Target, a putative bacteriophage-related transcriptional repressor from Aurantimonadaceae (possibly a single domain of it): MAPVYAEKLGIDPGWLLYGEEQRERQPIDVPLVSWVSAGKLQQSEGVTPAQIETFVPVSNLPRGDWIALTVAGDSMNRIAPEGSIIIVNRADDALLNDRFYVFAAAGGEATFKQWRSDPRPMLRPYSTNLDHLAIPAAADEYYVVGRVRRIITDV

Starting design, a 94-residue minibinder: SFKIKKKKIKELIKILEIIIDEYNKFNPEQAKHLKRIFNKKKSKAKLKSEEEQKKFLEFMYSILVEMYWDVDDPKMKKKLNKLKKLIDEVEKIQ

This is the structural model for those sequences.
């Protein structure tokens, strides 16, 4: 009854509930997963309920395949201190220089690094701790889990 | 070629040490840090296997890129690019 009624009035049923502008602003519940779970995800497979620790509401996300992870350690602390939540689009695997990604090595955990293509492909830490060194990308057979598009830090 | 590669790596060590010292005028704190970690790794390097040689060249490259990404000076950048090419050449030695 409601959809037919809204159609006769020339009103989109989604508009009646949220309004088109309001729908775009509503938070998406982004699944928070462990680094181990993130390292096991394949691009064609979604996150299973068992992998979800909790949800993080995030507003104004474009369409994508979103997951969240909690930053551990200090290898990326110039942009994301330990405890920050990173919001990752698994649908975005295009590697652009100076952009930030979650990578996974074969059989290993996922890792959060900056992509550097020059002078050669490298996974770069972004840290005040100078003991973290860049890792050759080809040597470890990394694949892209997704691009980091948001960082949430509680101060 | 194993013995030749080891000798070339020792030559690269000397070149990298000079470049780290020159880098000091651009970023003294990071130059001091890179020299410290390089000296520590260098003192432990035996270079007794192809795997050890490969890992040490990768480590030298990691030191190189920290300076490469930090400097804009054209003369310093040219020296870093030359070191990069020398490392690439030594990596290819069989």
């Amino acid at each position: 009854m409601a959809p037919v009624y809204a159609e006769k009035l020339g009103i989109d049923p989604g508009w009646l509930l949220y309004g088109e502008e309001q729908r775009e602003r509503q938070p998406i519940d982004v699944p928070l997963v462990s680094w181990v779970s993130a390292g096991k995800l394949q691009q064609s497979e979604g996150v299973t309920p068992a992998q979800i620790e909790t949800f993080v509401p995030v507003s104004n996300l474009p369409r994508g395949d979103w997951i969240a992870l909690t930053v551990a350690g200090d290898s990326m602390n110039r942009i994301a201190p330990e405890g920050s939540i990173i919001i990752v689009n698994r649908a975005d695997d295009a590697l652009l220089n100076d952009r930030f990604y979650v990578f996974a090595a074969a059989g290993g955990e996922a890792t959060f690094k900056q992509w550097r293509s020059d002078p050669r492909p490298m996974l770069r830490p972004y840290s005040t701790n100078l003991d973290h060194l860049a890792i050759p990308a080809a040597a470890d057979e990394y694949y892209v889990v997704g691009r980091v598009r948001r960082i949430i830090t509680d101060v | 070629s194993f013995k030749i590669k080891k000798k070339k790596i020792k030559e690269l060590i000397k070149i990298l040490e000079i470049i780290i010292d020159e880098y000091n005028k651009f970023n003294p704190e990071q130059a001091k840090h890179l020299k410290r970690i390089f000296n520590k790794k260098k003192s432990k390097a035996k270079l007794k296997s192809e795997e050890e040689q490969k890992k040490f060249l990768e480590f030298m490259y990691s030191i190189l890129v920290e300076m490469y990404w930090d400097v804009d000076d054209p003369k310093m950048k040219k020296k870093l690019n030359k070191l990069k090419k020398l490392i690439d050449e030594v990596e290819k030695i069989q």

The site on the target combined strand residues Arg116, Met122 and Arg124 with two loop stretches, Asp118 to Arg120 and Leu130 to Pro136. The binder laid helix 3 across it, with helix 2 near Leu130 and Asp131 and helix 4 near Pro119 and Arg120. Throughout, residues numbered above 100 are the target's and the rest are the binder's. All structures and outcomes here were computed, and none was measured.

## Round 1: Val65Thr

With Val65Thr, the complex was predicted to be less stable, and the edit was dropped. Val65 had rested against the target's Pro119 and Met122, whereas the variant could not be placed reliably. Threonine has nearly the shape of valine, so the likely trouble was a hydroxyl replacing a methyl on a greasy patch.

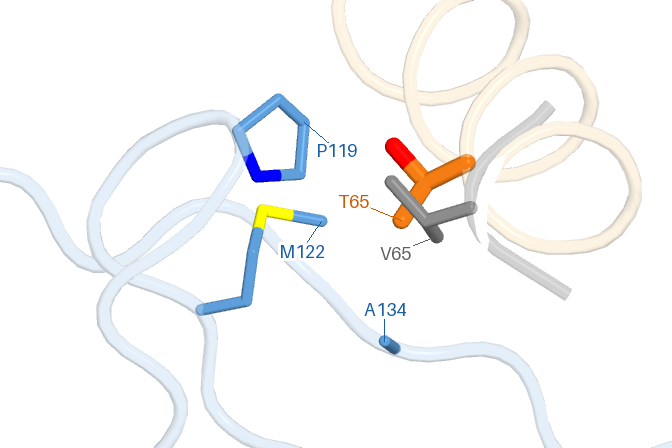
Val65Thr beside Pro119, Met122 and Ala134, with the old side chain in gray, the new one in orange and target residues in blue. Dashes in these pictures mark polar contacts in a single prediction; the text counts only contacts that most of the models share.

## Round 2: His33Arg+Asn81Asp

Variant His33Arg+Asn81Asp was modelled as a weaker binder and set aside. Like the histidine, Arg33 leaned on Leu130 and hydrogen-bonded to its backbone, but it lacked the histidine's bond to Asp131. Position 81 had no lasting contact with the target as either residue. The missing bond may have mattered, though the two edits could not be separated.

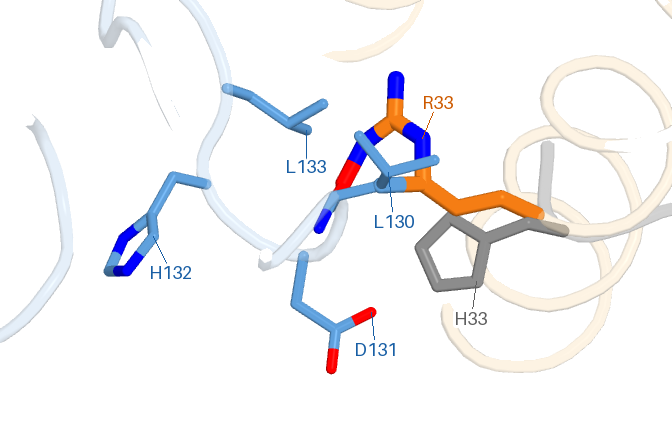
His33Arg near the target's Leu130, Asp131, His132 and Leu133.

## Round 3: Glu91His

Glu91His was predicted to strengthen binding greatly, and this became the best design so far. Glu91, on helix 4, had formed a salt bridge with Arg120, while His91 did not engage the target.

The interface rearranged elsewhere. Tyr61 gave up Pro119 and its hydrogen bond to Arg120 and reached Pro136, and Arg36 lost its salt bridge to Asp131. Lys54 paired with the target's Glu141, although the binder's Glu58 also came near that acid. My reading was that releasing the tether to Arg120 let helix 3 settle toward Pro136 and Glu141.

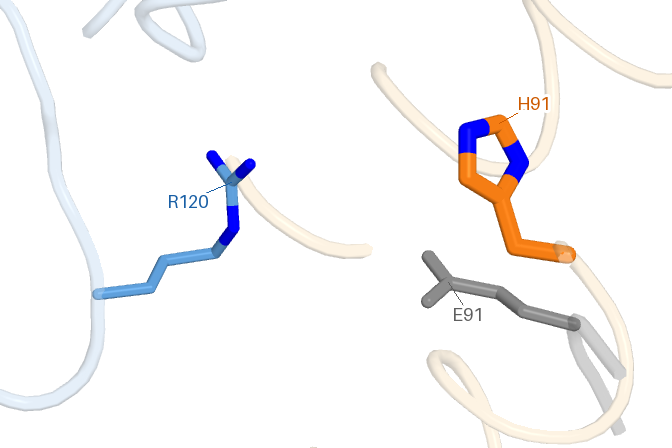
Glu91His and the target's Arg120.

## Round 4: Ile37Leu

Relative to the best design so far, Ile37Leu gave about the same predicted binding and was not kept. Ile37, on helix 2, had only grazed Leu130, Asp131 and Leu133, while leucine sat properly against Leu133. That extra hydrophobic contact apparently added little.

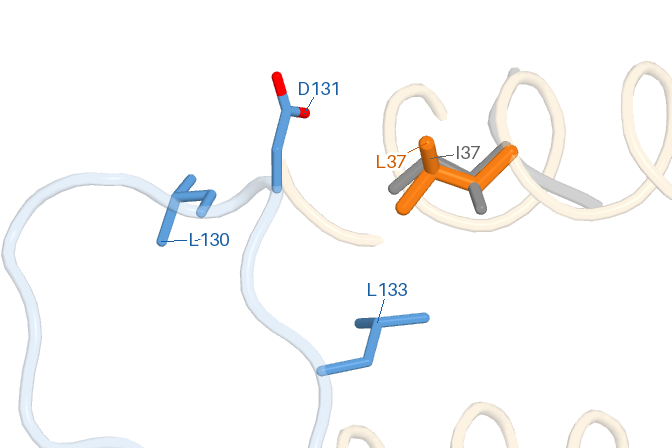
Ile37Leu beside the target's Leu130, Asp131 and Leu133.

## Round 5: Lys84Glu

Lys84Glu was a loss for predicted binding and went no further. Glutamate preserved the lysine's contact with Pro119 and added a salt bridge to Arg120, but Tyr61 came off Pro136. Attractive as the charge pair looked, tying helix 4 to Arg120 may have undone part of the rearrangement of round 3.

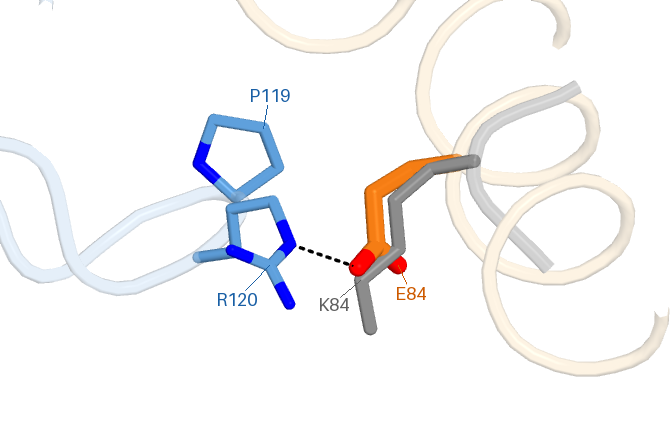
Lys84Glu with the target's Pro119 and Arg120.

## Round 6: Tyr61Val+Tyr68Leu

With Tyr61Val+Tyr68Leu present, the binder's hold was expected to loosen sharply, and the pair was discarded. Tyr61 had lain against Arg120 and Pro136, and Tyr68 had covered Asp118 and Pro119 while hydrogen-bonding to the aspartate. No trustworthy binding mode emerged for the variant. Smaller aliphatic side chains offer neither a ring face nor a hydroxyl, but I could not apportion the damage between them.

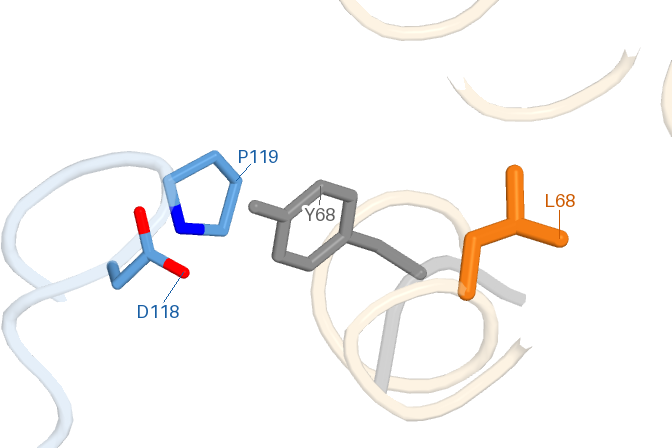
Tyr68Leu near Asp118 and Pro119, with the variant superimposed on the earlier design's pose.

## Round 7: His33Ser+Ser62Tyr

The complex carrying His33Ser+Ser62Tyr was predicted to be far less stable, so neither edit was retained. His33 had held Leu130, and Ser62 had nestled against Leu133 with a hydrogen bond to the Ala134 backbone. The variant's placement was uncertain. Serine may have been too short at 33, tyrosine too bulky at 62, or both.

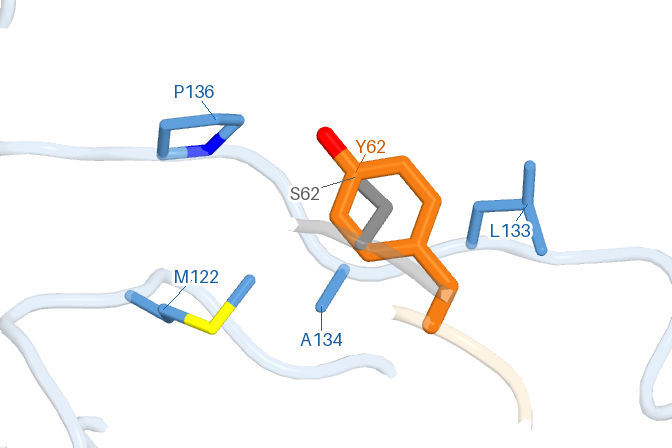
Ser62Tyr among the target's Met122, Leu133, Ala134 and Pro136.

## Round 8: Tyr61Phe

Variant Tyr61Phe behaved as a much weaker binder in the model and was dropped. The ring stayed on Arg120 but traded Pro136 for Met122. The Lys54–Glu141 salt bridge, Glu58's contact with Pro136 and His33's bond to the Leu130 backbone all disappeared. Meanwhile Trp69 reached Pro119, Asp88 paired with Arg120, and Lys84 came unfavorably near that same arginine.

Only a hydroxyl had been removed, so it presumably helped to position the ring. The contacts did not show how, since Tyr61 made no hydrogen bond to the target in the best design so far.

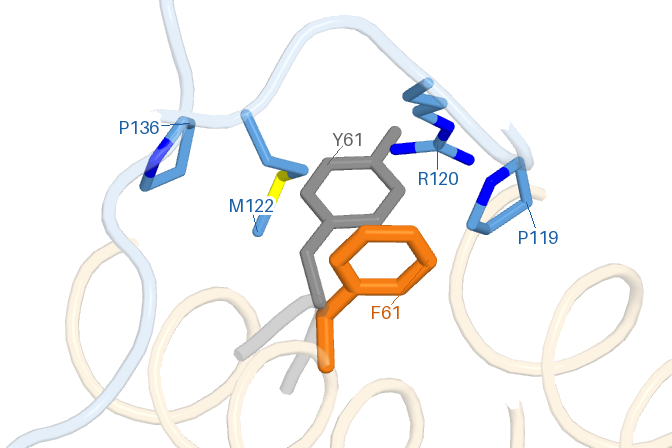
Tyr61Phe with the target's Pro119, Arg120, Met122 and Pro136.

## Round 9: Phe59Tyr

Phe59Tyr was predicted to weaken binding severely and was not carried forward. Both rings touched Leu133, but with tyrosine, Lys54 and Glu58 withdrew from Glu141 and Glu58 left Pro136. I suspected that a polar group was poorly accommodated beside the leucine and displaced this end of helix 3.

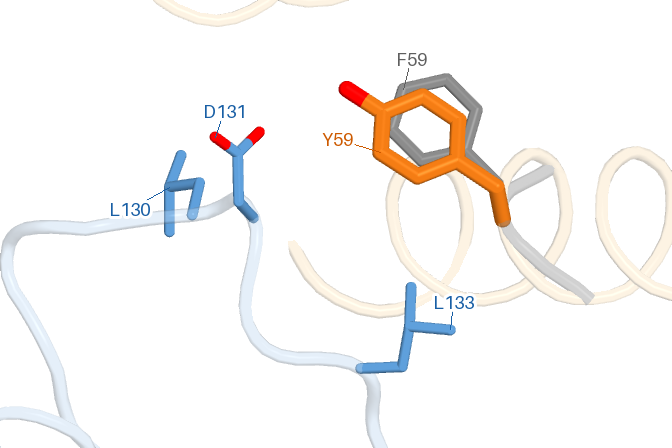
Phe59Tyr near Leu130, Asp131 and Leu133, with the old binder superimposed on the new pose.

## Round 10: Phe59Arg

Against the best design so far, Phe59Arg made a far poorer predicted binder, and phenylalanine stayed. Arginine abandoned Leu133 and found no other regular partner. Ile37 moved onto that leucine, evidently without compensating. Together with the tyrosine result, this suggested that position 59 needed a wholly nonpolar side chain.

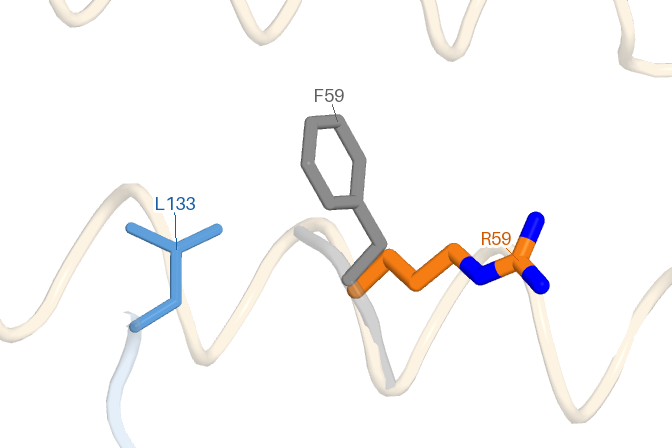
Phe59Arg and the target's Leu133.

## Round 11: Lys54Arg+Tyr61His

Lys54Arg+Tyr61His was a large loss for computed binding and was set aside. Lys54 had paired with Glu141 and Tyr61 had spanned Arg120 and Pro136, but the variant gave no dependable arrangement to compare. Arginine preserves the charge with a different geometry, and histidine is a smaller, more polar ring. Either could have been responsible.

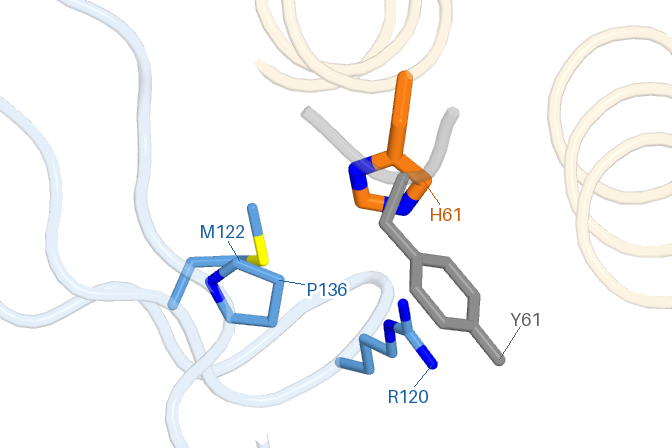
Tyr61His beside the target's Arg120, Met122 and Pro136.

## Round 12: His33Arg+Glu58Asn

Given His33Arg+Glu58Asn, the binder's hold was predicted to tighten, and this became the best design so far, with His91 retained. Arg33 reproduced the histidine's contact with Leu130 and its backbone hydrogen bond. Asn58 stayed on Pro136 without putting a negative charge beside Glu141.

Relief of that repulsion was a plausible explanation, though neither edit was tried alone. Unlike in round 2, His33 no longer had a bond to Asp131 to lose, which may have made arginine easier to accept.

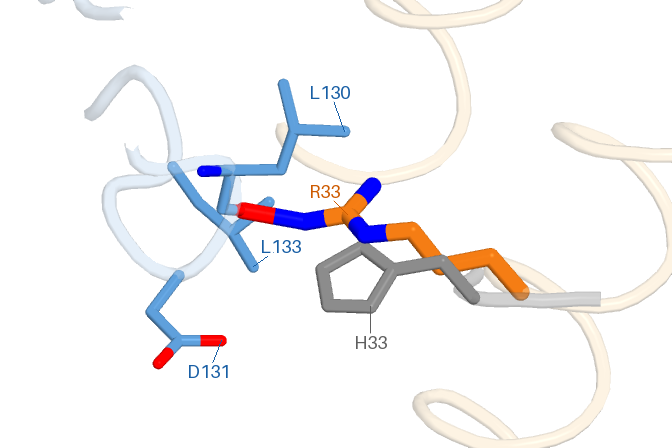
His33Arg with the target's Leu130, Asp131 and Leu133.

## Round 13: Arg33Met

Once the binder acquired Arg33Met, the modelled complex was much less stable, and the edit was discarded. Arg33 had both touched Leu130 and bonded to its backbone, while the variant could not be positioned with any certainty. Methionine is long and can lie against a leucine, but its side chain donates no hydrogen bond, which was probably what this loop required.

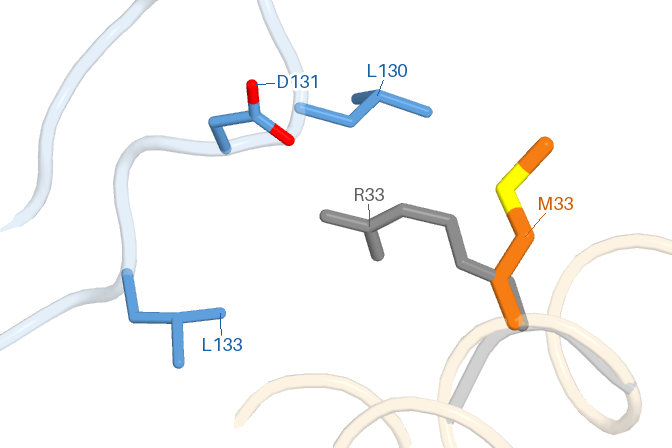
Arg33Met near Leu130, Asp131 and Leu133, with the variant overlaid on the earlier design's pose.

## Round 14: Arg33Lys+Val65Met

Variant Arg33Lys+Val65Met came out as a badly compromised binder in the prediction and was not kept. Lys33 let go of Leu130, and Met65 touched Pro119 but lost the valine's contact with Met122. The binder moved on the target: Ile37 met Leu130, Lys41 paired with Asp131, and Asn58 slid from Pro136 to Leu133. Phe59 left Leu133, and the Lys54–Glu141 bridge broke.

Lysine may have been a poor stand-in for arginine's flat hydrogen-bonding group, or methionine too long for the valine's place.

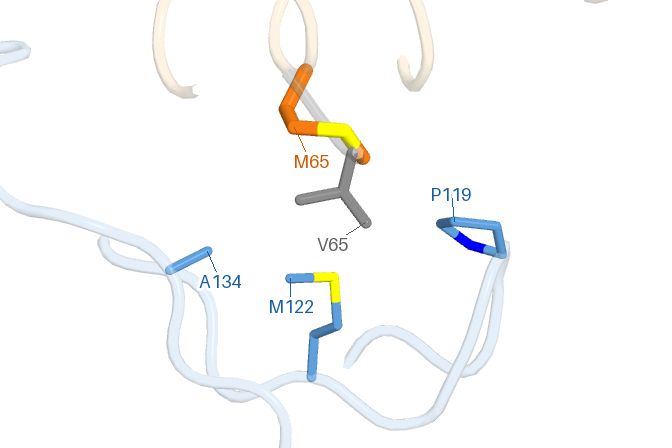
Val65Met beside the target's Pro119, Met122 and Ala134.

## Round 15: Tyr68Met

Tyr68Met was expected to weaken binding greatly, so tyrosine remained. Methionine still reached Pro119 but neither touched Asp118 nor hydrogen-bonded to it. Helix 2 gained contacts, with Arg33 bonding to the His132 backbone, Arg36 pairing with Asp131 and Ile37 meeting Leu133. These apparently could not replace a ring and hydroxyl suited to the proline and its acidic neighbor.

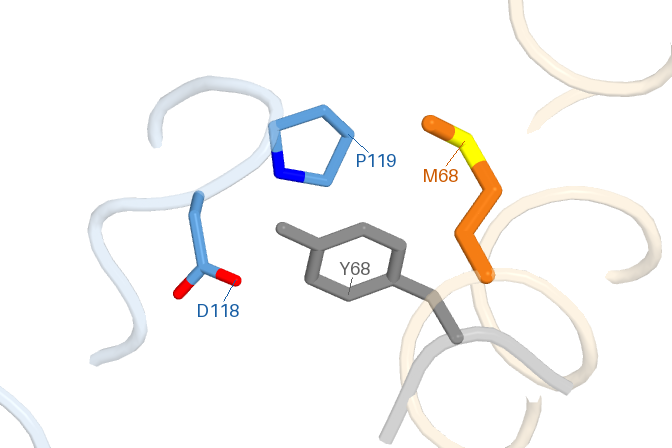
Tyr68Met with the target's Asp118 and Pro119.

## Round 16: Glu66Trp

Compared with the best design so far, Glu66Trp gave a much poorer predicted binder and was dropped. Glu66 had lain against Leu133, which might seem to invite a hydrophobic replacement, yet the variant had no convincing docked position. The rigid indole may have been too large for a space that a slender, flexible glutamate could fit.

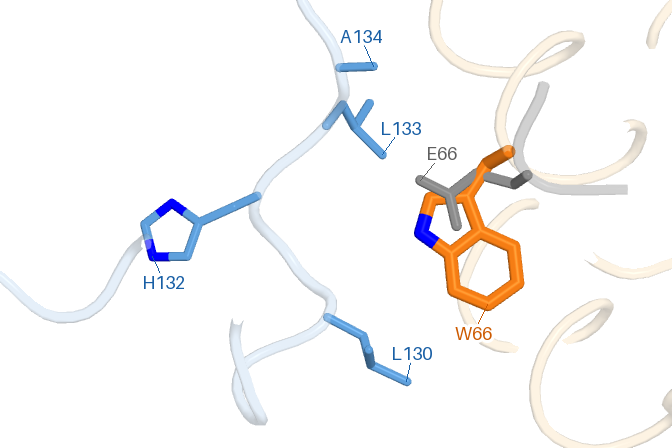
Glu66Trp near the target's Leu130, His132, Leu133 and Ala134.

## Round 17: Tyr61His

Tyr61His on its own was a heavy loss for predicted binding and was not adopted. Histidine kept Pro136 but exchanged Arg120 for Ala139, and the binder shifted. Lys54 lost Glu141, Asn58 lost Pro136 and Val65 lost Pro119. On helix 2, Arg33 bonded to the His132 backbone, Arg36 paired with Asp131 and Ile37 touched that aspartate. Like phenylalanine, histidine seemed unable to bridge Arg120 and Pro136 as the longer tyrosine did.

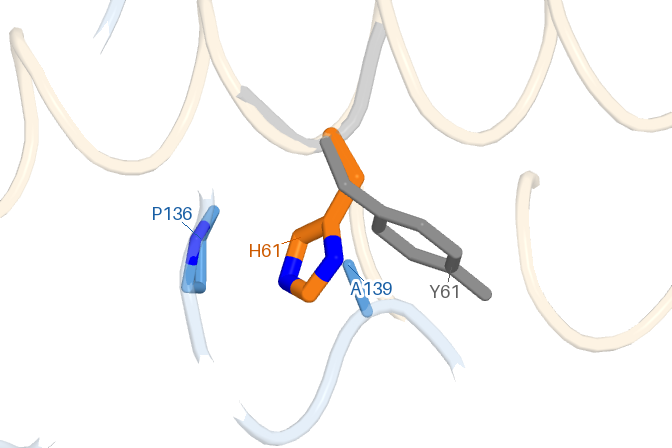
Tyr61His near Pro136 and Ala139, with the old binder overlaid on the new pose.

## What the target wants from a binder

The best design overall came from round 12 and carried His33Arg+Glu58Asn+Glu91His. It had a confidently modelled interface and was predicted to bind far better than the starting design.

Final design: SFKIKKKKIKELIKILEIIIDEYNKFNPEQAKRLKRIFNKKKSKAKLKSEEEQKKFLNFMYSILVEMYWDVDDPKMKKKLNKLKKLIDEVHKIQ

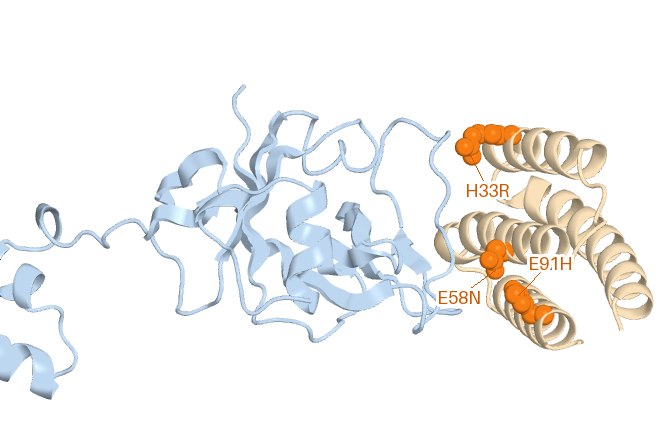
The whole final complex, with the target in pale blue, the binder in pale orange and the side chains that differ from the start as orange spheres.

The predictions favored an interface carried by helix 3, with nonpolar Phe59 on Leu133, compact Val65 on Pro119 and Met122, Tyr61 spanning Arg120 and Pro136, and Tyr68 covering Pro119 while bonding to Asp118. Small Ser62 and flexible Glu66 fitted beside Leu133. Trp69 lay across Arg116, Met122, Arg124 and Ala134 and bonded to the Asp118 backbone, although no edit tested it.

At the edges, they favored arginine or histidine at 33, donating a hydrogen bond to the Leu130 backbone, and Lys54 opposite Glu141, probably helped by a neutral residue at 58. On helix 4, Lys84 and His91 were preferred to glutamates that paired with Arg120.

They argued against polar groups at 59 and 65, replacing either tyrosine, and bulk at 66 and perhaps 62. New salt bridges and extra helix 2 contacts did not rescue variants that lost the contacts of helix 3.